Minibinder variants against a diamine N-acetyltransferase

Target, diamine N-acetyltransferase from Chloroflexota: MTTIQRAIPEQAAELTTLTIAAKRHWNYSEKWIQIWLPLLTISPEYIRENETWAAVQNGRCIAYYSLKSDSEFLWLDNLWVLPEFMGQGIGRELFHHALERSRALGAATLKIESDPNAQSFYEKMGARKVGEQHTEVDGQPRMLPLMKIGL

Starting binder: SNYYANLTKKELIETLRELLRILFKDDKEADEAVDQIEKAIKKGKMKHDSVYFIIYVDVKYALEVNGSDDLSDEDYDKVQDFLDSYDEFAKEQR

Here is the predicted structure of the unmutated complex.
Amino acid sequence: MTTIQRAIPEQAAELTTLTIAAKRHWNYSEKWIQIWLPLLTISPEYIRENETWAAVQNGRCIAYYSLKSDSEFLWLDNLWVLPEFMGQGIGRELFHHALERSRALGAATLKIESDPNAQSFYEKMGARKVGEQHTEVDGQPRMLPLMKIGL
Amino acid sequence: SNYYANLTKKELIETLRELLRILFKDDKEADEAVDQIEKAIKKGKMKHDSVYFIIYVDVKYALEVNGSDDLSDEDYDKVQDFLDSYDEFAKEQR
């Protein structure tokens, strides 16, 4: 039985481990993951400051998402599913939960800085690409699709 | 009770450098990783406890990836003492 629960700061290491496992699944090398760790880390402070919700099965977090506000927009800052639980509709269930939370927070849109491997999932969920974030890791260019969905 | 919890952010970053140099066996690769982590810390204006957590994650990940088979007992103990320090600190914050 899977339930969606508000994450607590004590789950920070578990959620970070979940994020790393998902990155490994998408064939990112260990070297790339090491460089990306500050961006992949979900700290106790992050959980206190940003709505973070976990799908829990048998006391284990198997997926989670987080919402982060800036001065103008609400962002889906994370959405990750443990690889062994992918393909079971959990990501879709969490995304719908995130939309409900976003509406409750009064947002008109939800913005997403997508992992490149997740763009098609968000498109199927009704988001559309509206731009790109260009960055660089270890001298290698990287593009993140910027996506948006109306609420 | 915790030596590492009482370090400044700068001292924690230098602790990370020492431990990654032990774990990577290549000082240049370790220093590059630390430089990226330091940039992220500054950009995010991260507070002490978040810096401590990030460094804990990085050391733990590096140990998992690189293993401990080639480490001297002294080096392994140094790495493990640091990891245990965060676990103790986190329990005290609950």
């Amino acid at each position: 039985m899977t339930t969606i629960q508000r994450a607590i700061p004590e789950q920070a290491a578990e959620l970070t481990t979940l994020t790393i496992a998902a990155k490994r699944h998408w064939n990112y090398s260990e070297k790339w993951i090491q460089i990306w760790l500050p961006l992949l880390t979900i700290s106790p402070e992050y959980i206190r400051e940003n709505e973070t919700w976990a799908a829990v099965q048998n006391g284990r977090c198997i997926a989670y998402y987080s919402l982060k506000s800036d001065s103008e927009f609400l962002w889906l800052d994370n959405l990750w599913v443990l690889p062994e639980f992918m393909g079971q509709g959990i990501g879709r269930e969490l995304f719908h939960h995130a939309l409900e939370r976003s509406r409750a927070l009064g947002a008109a849109t939800l913005k997403i800085e997508s992992d490149p491997n997740a763009q098609s999932f968000y498109e199927k969920m009704g988001a559309r690409k509206v731009g790109e974030q260009h960055t660089e890791v270890d001298g290698q260019p990287r593009m993140l699709p910027l996506m948006k969905i109306g609420l | 009770s915790n030596y590492y919890a009482n370090l400044t952010k700068k001292e924690l970053i230098e602790t990370l450098r020492e431990l990654l140099r032990i774990l990577f066996k290549d000082d240049k690769e370790a220093d590059e990783a630390v430089d990226q982590i330091e940039k992220a810390i500054k950009k995010g204006k991260m507070k002490h406890d978040s810096v401590y957590f990030i460094i804990y994650v990085d050391v733990k990940y590096a140990l998992e990836v690189n293993g401990s088979d080639d480490l001297s007992d002294e080096d392994y103990d140094k790495v493990q003492d640091f990891l245990d320090s965060y676990d103790e600190f986190a329990k005290e914050q609950r």

All structures and binding changes described here come from a prediction model, and none is measured.

1. Together, K47N and F53M presumably make the binder far inferior to the starting design, our first reference. Binder K47 rests against target E45 from a loop, while F53, on helix 4, spreads its ring over target A12, A13, T41, S43 and P44. The variant cannot be placed reliably on the target, so there are no new contacts to read. A flexible methionine may cover that patch less well than a flat ring, but either substitution could be responsible.

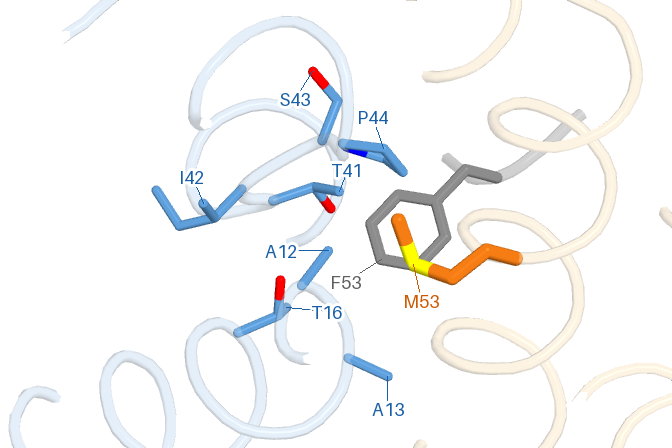
F53M beside target A12, A13, T41, S43 and P44, with the old side chain in gray, the new one in orange and target residues in blue. Only one of the repeated predictions is pictured each time, with dashes for its possible hydrogen bonds; a bond that most other predictions lack is treated as absent in the text.

2. The binder with D58N is a weaker predicted hit than the reference. On helix 4, D58 hydrogen-bonds to target Q34 and leans on target L37. Asparagine keeps nearly the same shape while losing the charge and trading an acceptor for a donor. That may disturb the pairing with Q34, though the modelled complex is too uncertain to show it.

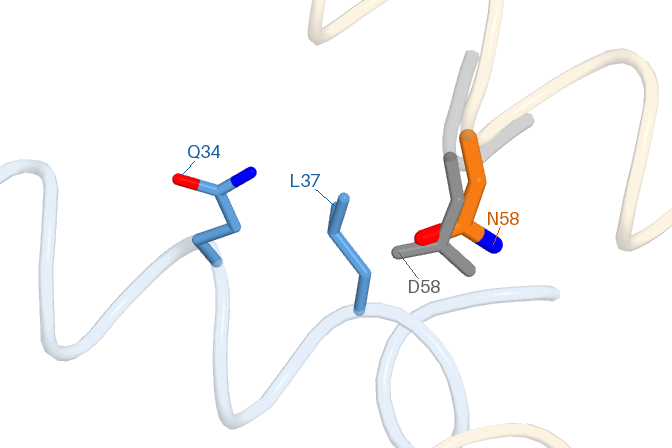
D58N with target Q34 and L37.

3. Predicted affinity for the F24Y variant goes up. The phenylalanine on binder helix 2 simply lies against target Q34, whereas tyrosine hydrogen-bonds to it. A ring with a polar edge probably suits the glutamine amide better, even though binder I54 loses touch with target T41, and binder Y61 with Q34. This variant becomes the reference.

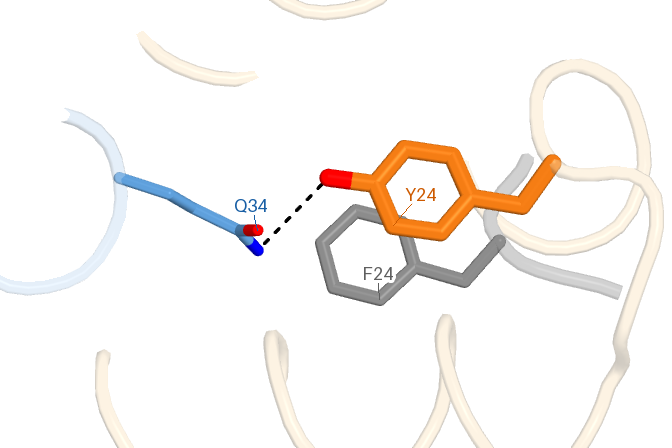
F24Y next to target Q34.

4. If F53H is applied to the binder, binding is expected to fall sharply. Histidine keeps a flat ring, but a smaller and more polar one, and no dependable arrangement of the complex emerges. The likely cost here is poorer nonpolar cover for target A12, A13 and P44.

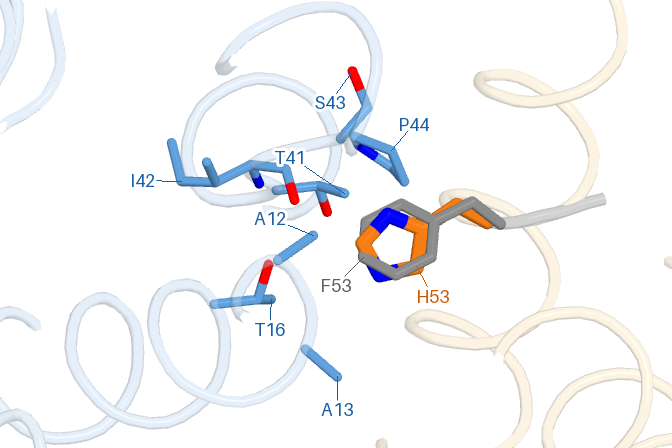
F53H at the patch formed by target A12, A13, T41, S43 and P44.

5. Once Y24F and F53I are in the sequence, computed affinity is much lower. The first removes the hydroxyl that reaches target Q34, and the second replaces the broad ring at binder position 53 with a compact, branched side chain. The binding geometry is now unresolved. Since the starting design docks with F24, suspicion falls mainly on the isoleucine, although this pair does not isolate it.

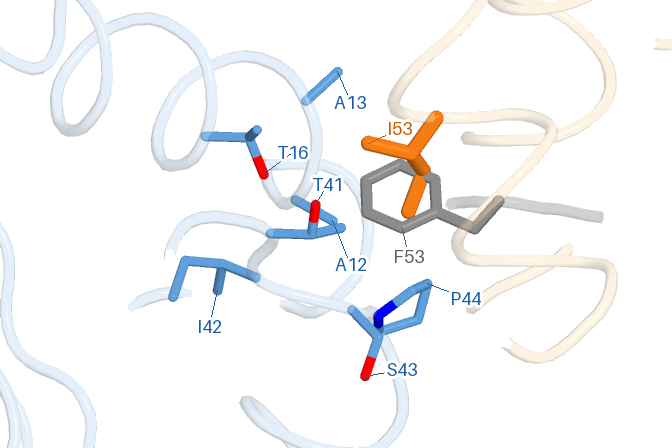
F53I among target A12, A13, T41, S43 and P44.

6. In terms of binding the target, Y24L with F53A presumably leaves the binder well below the reference. Leucine cannot reproduce the tyrosine's hydrogen bond to target Q34, and alanine offers only a methyl where phenylalanine spans from target A12 to P44. With both rings gone and no trustworthy complex, the loss cannot be divided between them.

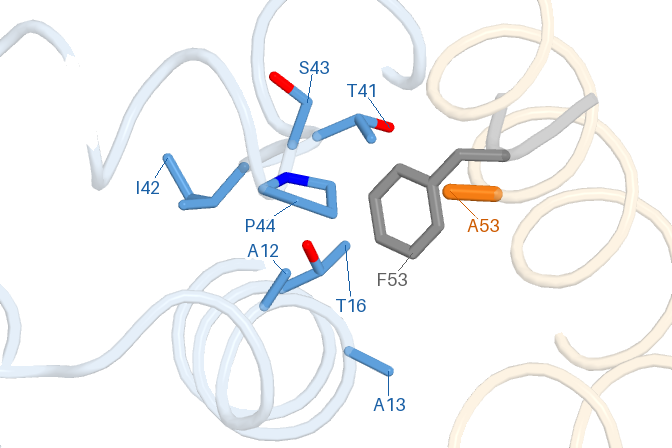
F53A facing target A12, A13, T41, S43 and P44.

7. The binder with Y61I is modelled as a much weaker hit. On helix 4, Y61 lays its ring against target I20, I33 and L37 and hydrogen-bonds to target E30. Isoleucine is hydrophobic too, but it is shorter and has no polar tip, and the variant finds no convincing placement. The site seems to want the reach of tyrosine, its hydroxyl, or both.

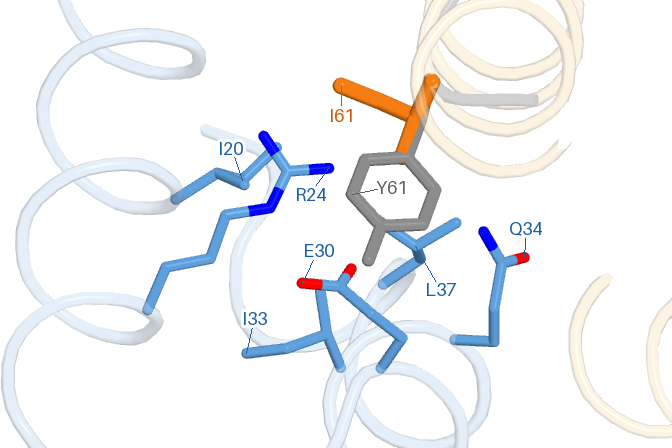
Y61I surrounded by target I20, E30, I33 and L37.

8. Predicted affinity for the variant carrying S50R and D58I drops steeply. In the reference, binder S50 grazes target E45 and binder D58 sits against target L37. One might expect arginine to suit the glutamate and isoleucine the leucine, yet no credible complex forms in the model. Extra bulk at either of these helix 4 positions is a possible cause.

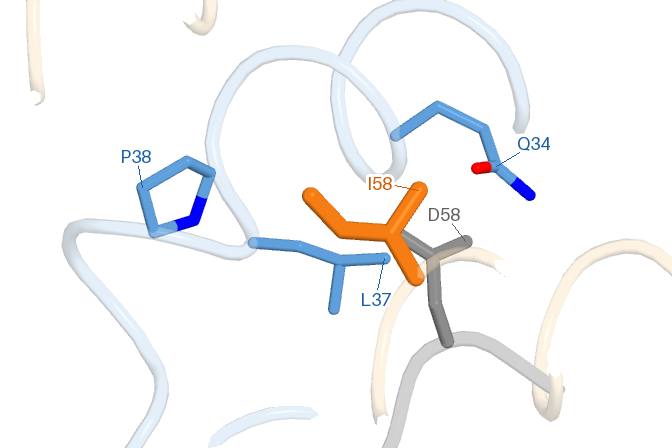
D58I near target Q34, L37 and P38.

9. With V57S applied, binding is predicted to go far down. Binder V57 lies between F53 and Y61 on the same face of helix 4 and contacts target T16. The variant's own docking is uncertain, but a small polar serine would plausibly interrupt the nonpolar stripe joining the two rings.

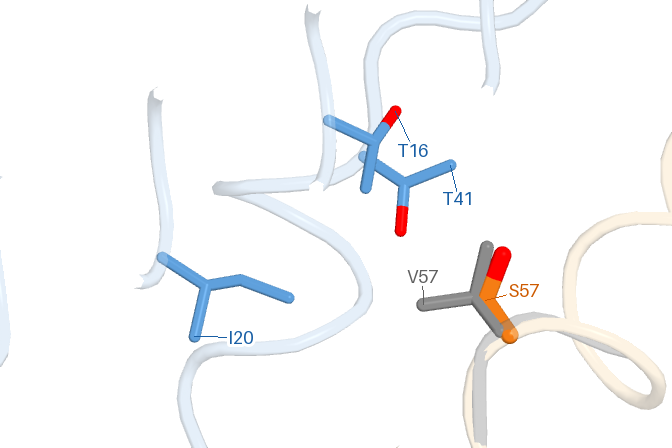
V57S laid onto the earlier design's pose, with target T16, I20 and T41.

10. Once F53A alone is in the sequence, expected affinity is much lower, again without a well-defined complex. Binder Y24 is intact this time, so removing the ring at position 53 is enough to cause a large loss. Alanine presumably leaves the target surface around A12, A13 and P44 uncovered.

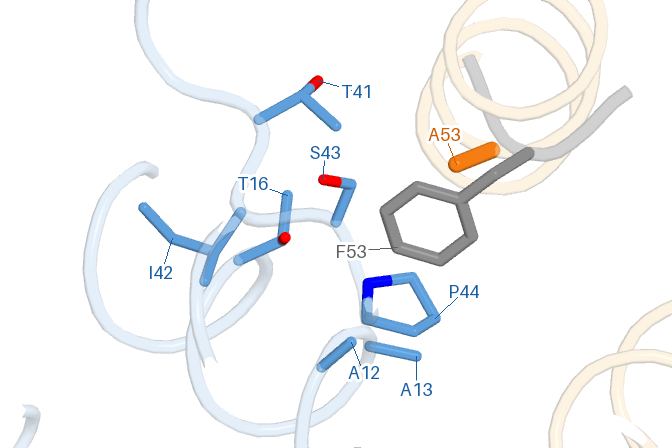
F53A opposite target A12, A13 and the stretch from T41 to P44.

11. D58S presumably makes the binder superior to the reference. The aspartate's contact with target L37 gives way to a backbone hydrogen bond between binder S58 and target Q34. Elsewhere, binder I54 regains target T41, and binder E32 forms a salt bridge with target K31, though it also comes near the like charge of target D138. Given the result with asparagine, the benefit probably lies in serine's small size, which may let the surfaces settle together. D58S is carried forward with F24Y.

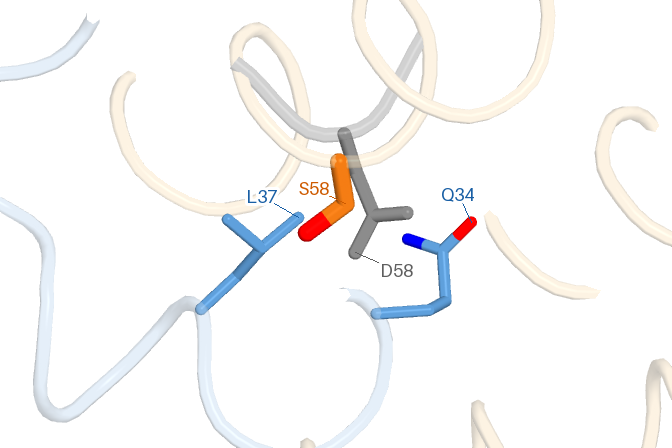
D58S alongside target Q34 and L37.

12. The binder with K47S and E64P is a far weaker predicted hit. Binder S47 hydrogen-bonds to target E45, which the lysine only brushes, but binder P64 gives up the glutamate's salt bridge to target R24. The links from binder E32 to target K31 and from binder S58 to target Q34 also go. Proline lacks a backbone amide hydrogen and may distort helix 4, making it the likelier culprit, although it is not tested alone.

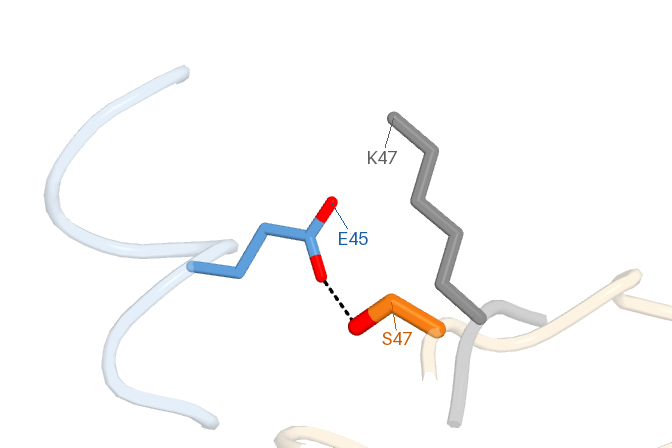
K47S beside target E45.

13. Predicted affinity for the variant combining F53H and E64D stays about the same, and the reference stands. Binder H53 keeps target T41 and S43 but loses A12, A13 and P44, and the shorter D64 no longer holds target R24. Meanwhile binder Y61 picks up R24, and binder I37 meets target Q34. These contacts do not really explain why histidine is tolerated here when it is so costly in variant 4; the presence of S58, D64 or both may matter.

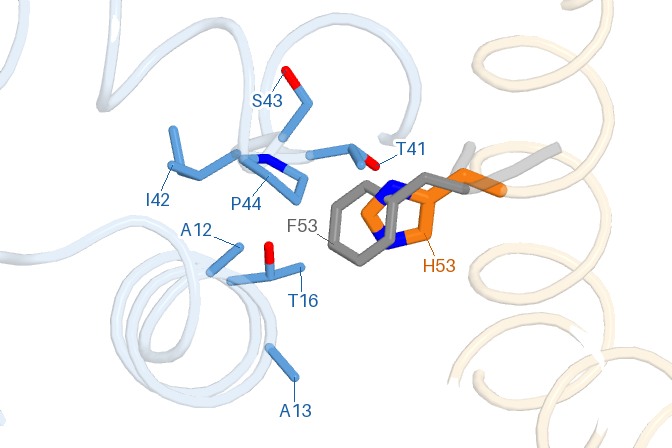
F53H with target T41 and S43 and the nearby A12, A13 and P44.

14. If Y24H is applied, modelled binding stays roughly flat. Tyrosine both rests on target Q34 and hydrogen-bonds to it, while histidine makes only glancing contact. That hydrogen bond therefore looks dispensable in this background, and a polar ring may be enough beside the glutamine. The reference keeps Y24.

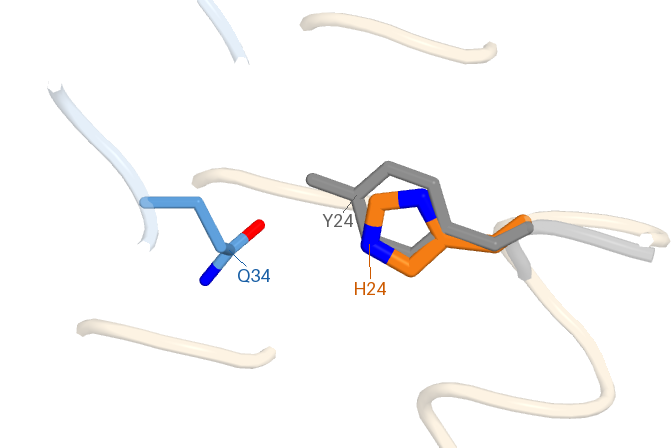
Y24H next to target Q34.

15. Once A33I and I54T are in the sequence, predicted affinity is much higher. On binder helix 3, A33 scarcely reaches target Q34 and I35, whereas isoleucine fits against both and against target K31. On helix 4, threonine preserves the contact with target P38 and turns simple packing on target T41 into a hydrogen bond. Around them, binder Q36 bonds to the backbone of target D138, binder I37 and I41 gain target I35 and P38 respectively, and binder E32 is no longer close to D138. Filling a gap and giving a polar residue a partner could both contribute, and both substitutions enter the reference.

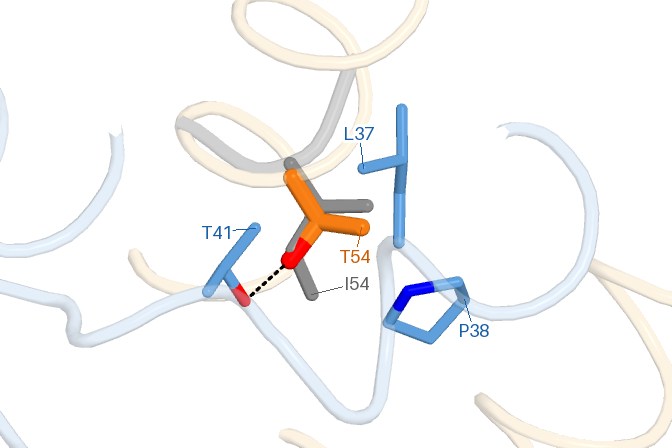
I54T with target L37, P38 and T41.

16. For binding the target, K10E with M46Q presumably leaves the binder on par with the reference. Binder position 10, on helix 2, has no lasting target contact with either charge. In the loop, M46 lies on target P38, and glutamine instead hydrogen-bonds to that proline's backbone. It looks like an even exchange, and neither substitution is kept.

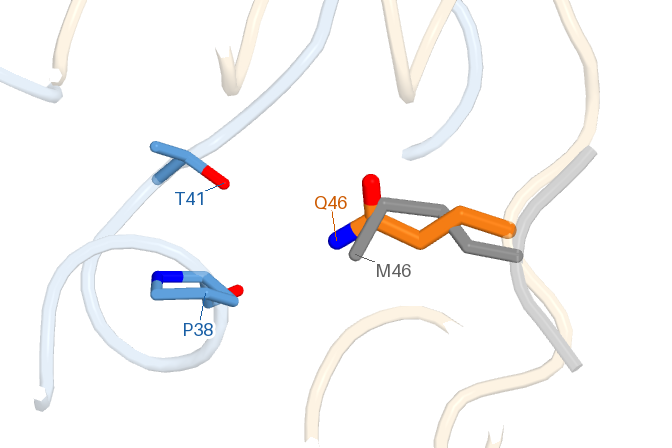
M46Q near target P38 and T41.

17. The binder with K47N and S58Q is computed to be a much weaker hit. In this reference K47 forms salt bridges with target E45 and E49, and asparagine manages only a hydrogen bond to E45. Binder Q58 adds hydrogen bonds to target Q34 and touches target L37, but binder I37, I41 and S50 lose their hold on target I35, P38 and S43. The missing charge, a longer side chain wedging the surfaces apart, or both could outweigh those local gains.

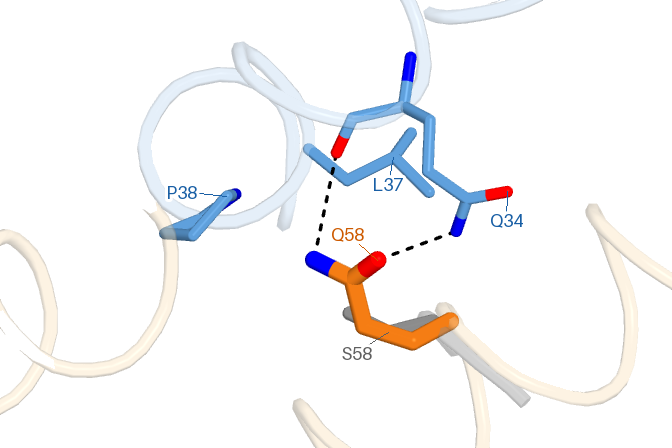
S58Q among target Q34, L37 and P38.

18. Predicted affinity for the variant with L20F and Y24F goes down. On binder helix 2, F20 only skims target Q34, just as leucine does, while F24 stays against Q34 without the hydrogen bond. Binder Y61 gains a hydrogen bond to target R24, but binder I37, I41 and K47 let go of target I35, P38 and E49. The direction agrees with the earlier preference for tyrosine over phenylalanine, though added bulk at position 20 may share the blame.

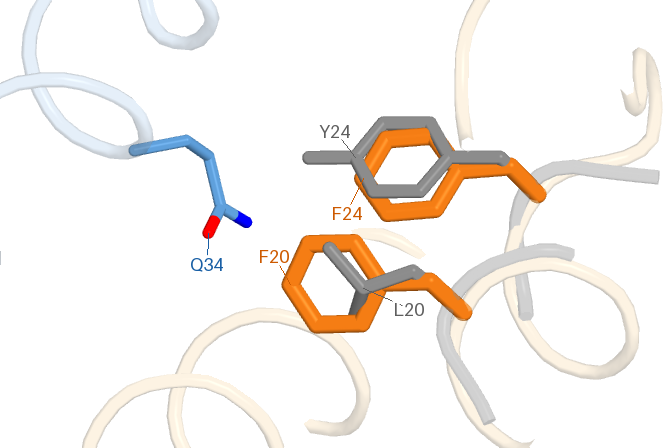
Y24F and L20F beside target Q34.

The best design overall is variant 15, which carries F24Y, A33I, I54T and D58S. It is predicted to bind far better than the starting design, with a confidently modelled interface.

Final binder: SNYYANLTKKELIETLRELLRILYKDDKEADEIVDQIEKAIKKGKMKHDSVYFTIYVSVKYALEVNGSDDLSDEDYDKVQDFLDSYDEFAKEQR

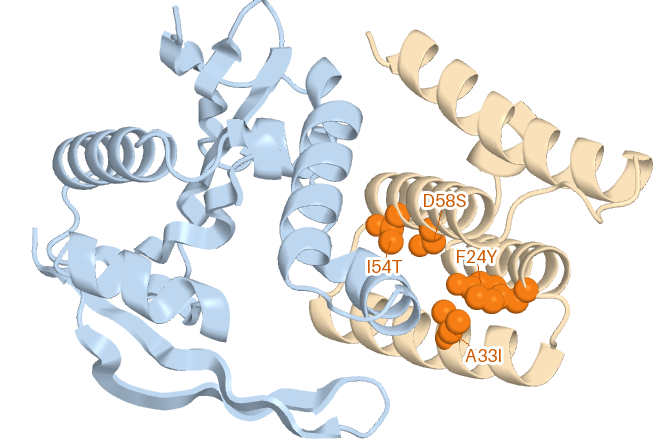
The whole final complex, with the target in pale blue, the binder in pale orange and the side chains that differ from the start as orange spheres.

The predictions favor a binder whose helix 4 presents a largely nonpolar stripe: F53 over target A12, A13 and T41 to P44, V57 against target T16, and Y61 across target I20, I33 and L37 with a hydrogen bond to E30. Beside that stripe they favor a small serine at binder position 58 and a polar ring at 24, both facing target Q34. Binder I33 and T54 are favored as a pair, one filling space against target K31, Q34 and I35 and the other hydrogen-bonding to target T41. At the edges, the best design matches binder E32, K47 and E64 to opposite charges on the target, although no variant isolates the worth of those salt bridges.

The changes to avoid, on these predictions, are alanine at binder position 53, serine at 57, asparagine at 58 and isoleucine at 61, and histidine at 53 is a risk that depends on the surrounding sequence. Larger side chains at 58, loss of the lysine at 47 and proline at 64 also look unfavorable, with the caution that each is seen only alongside another substitution.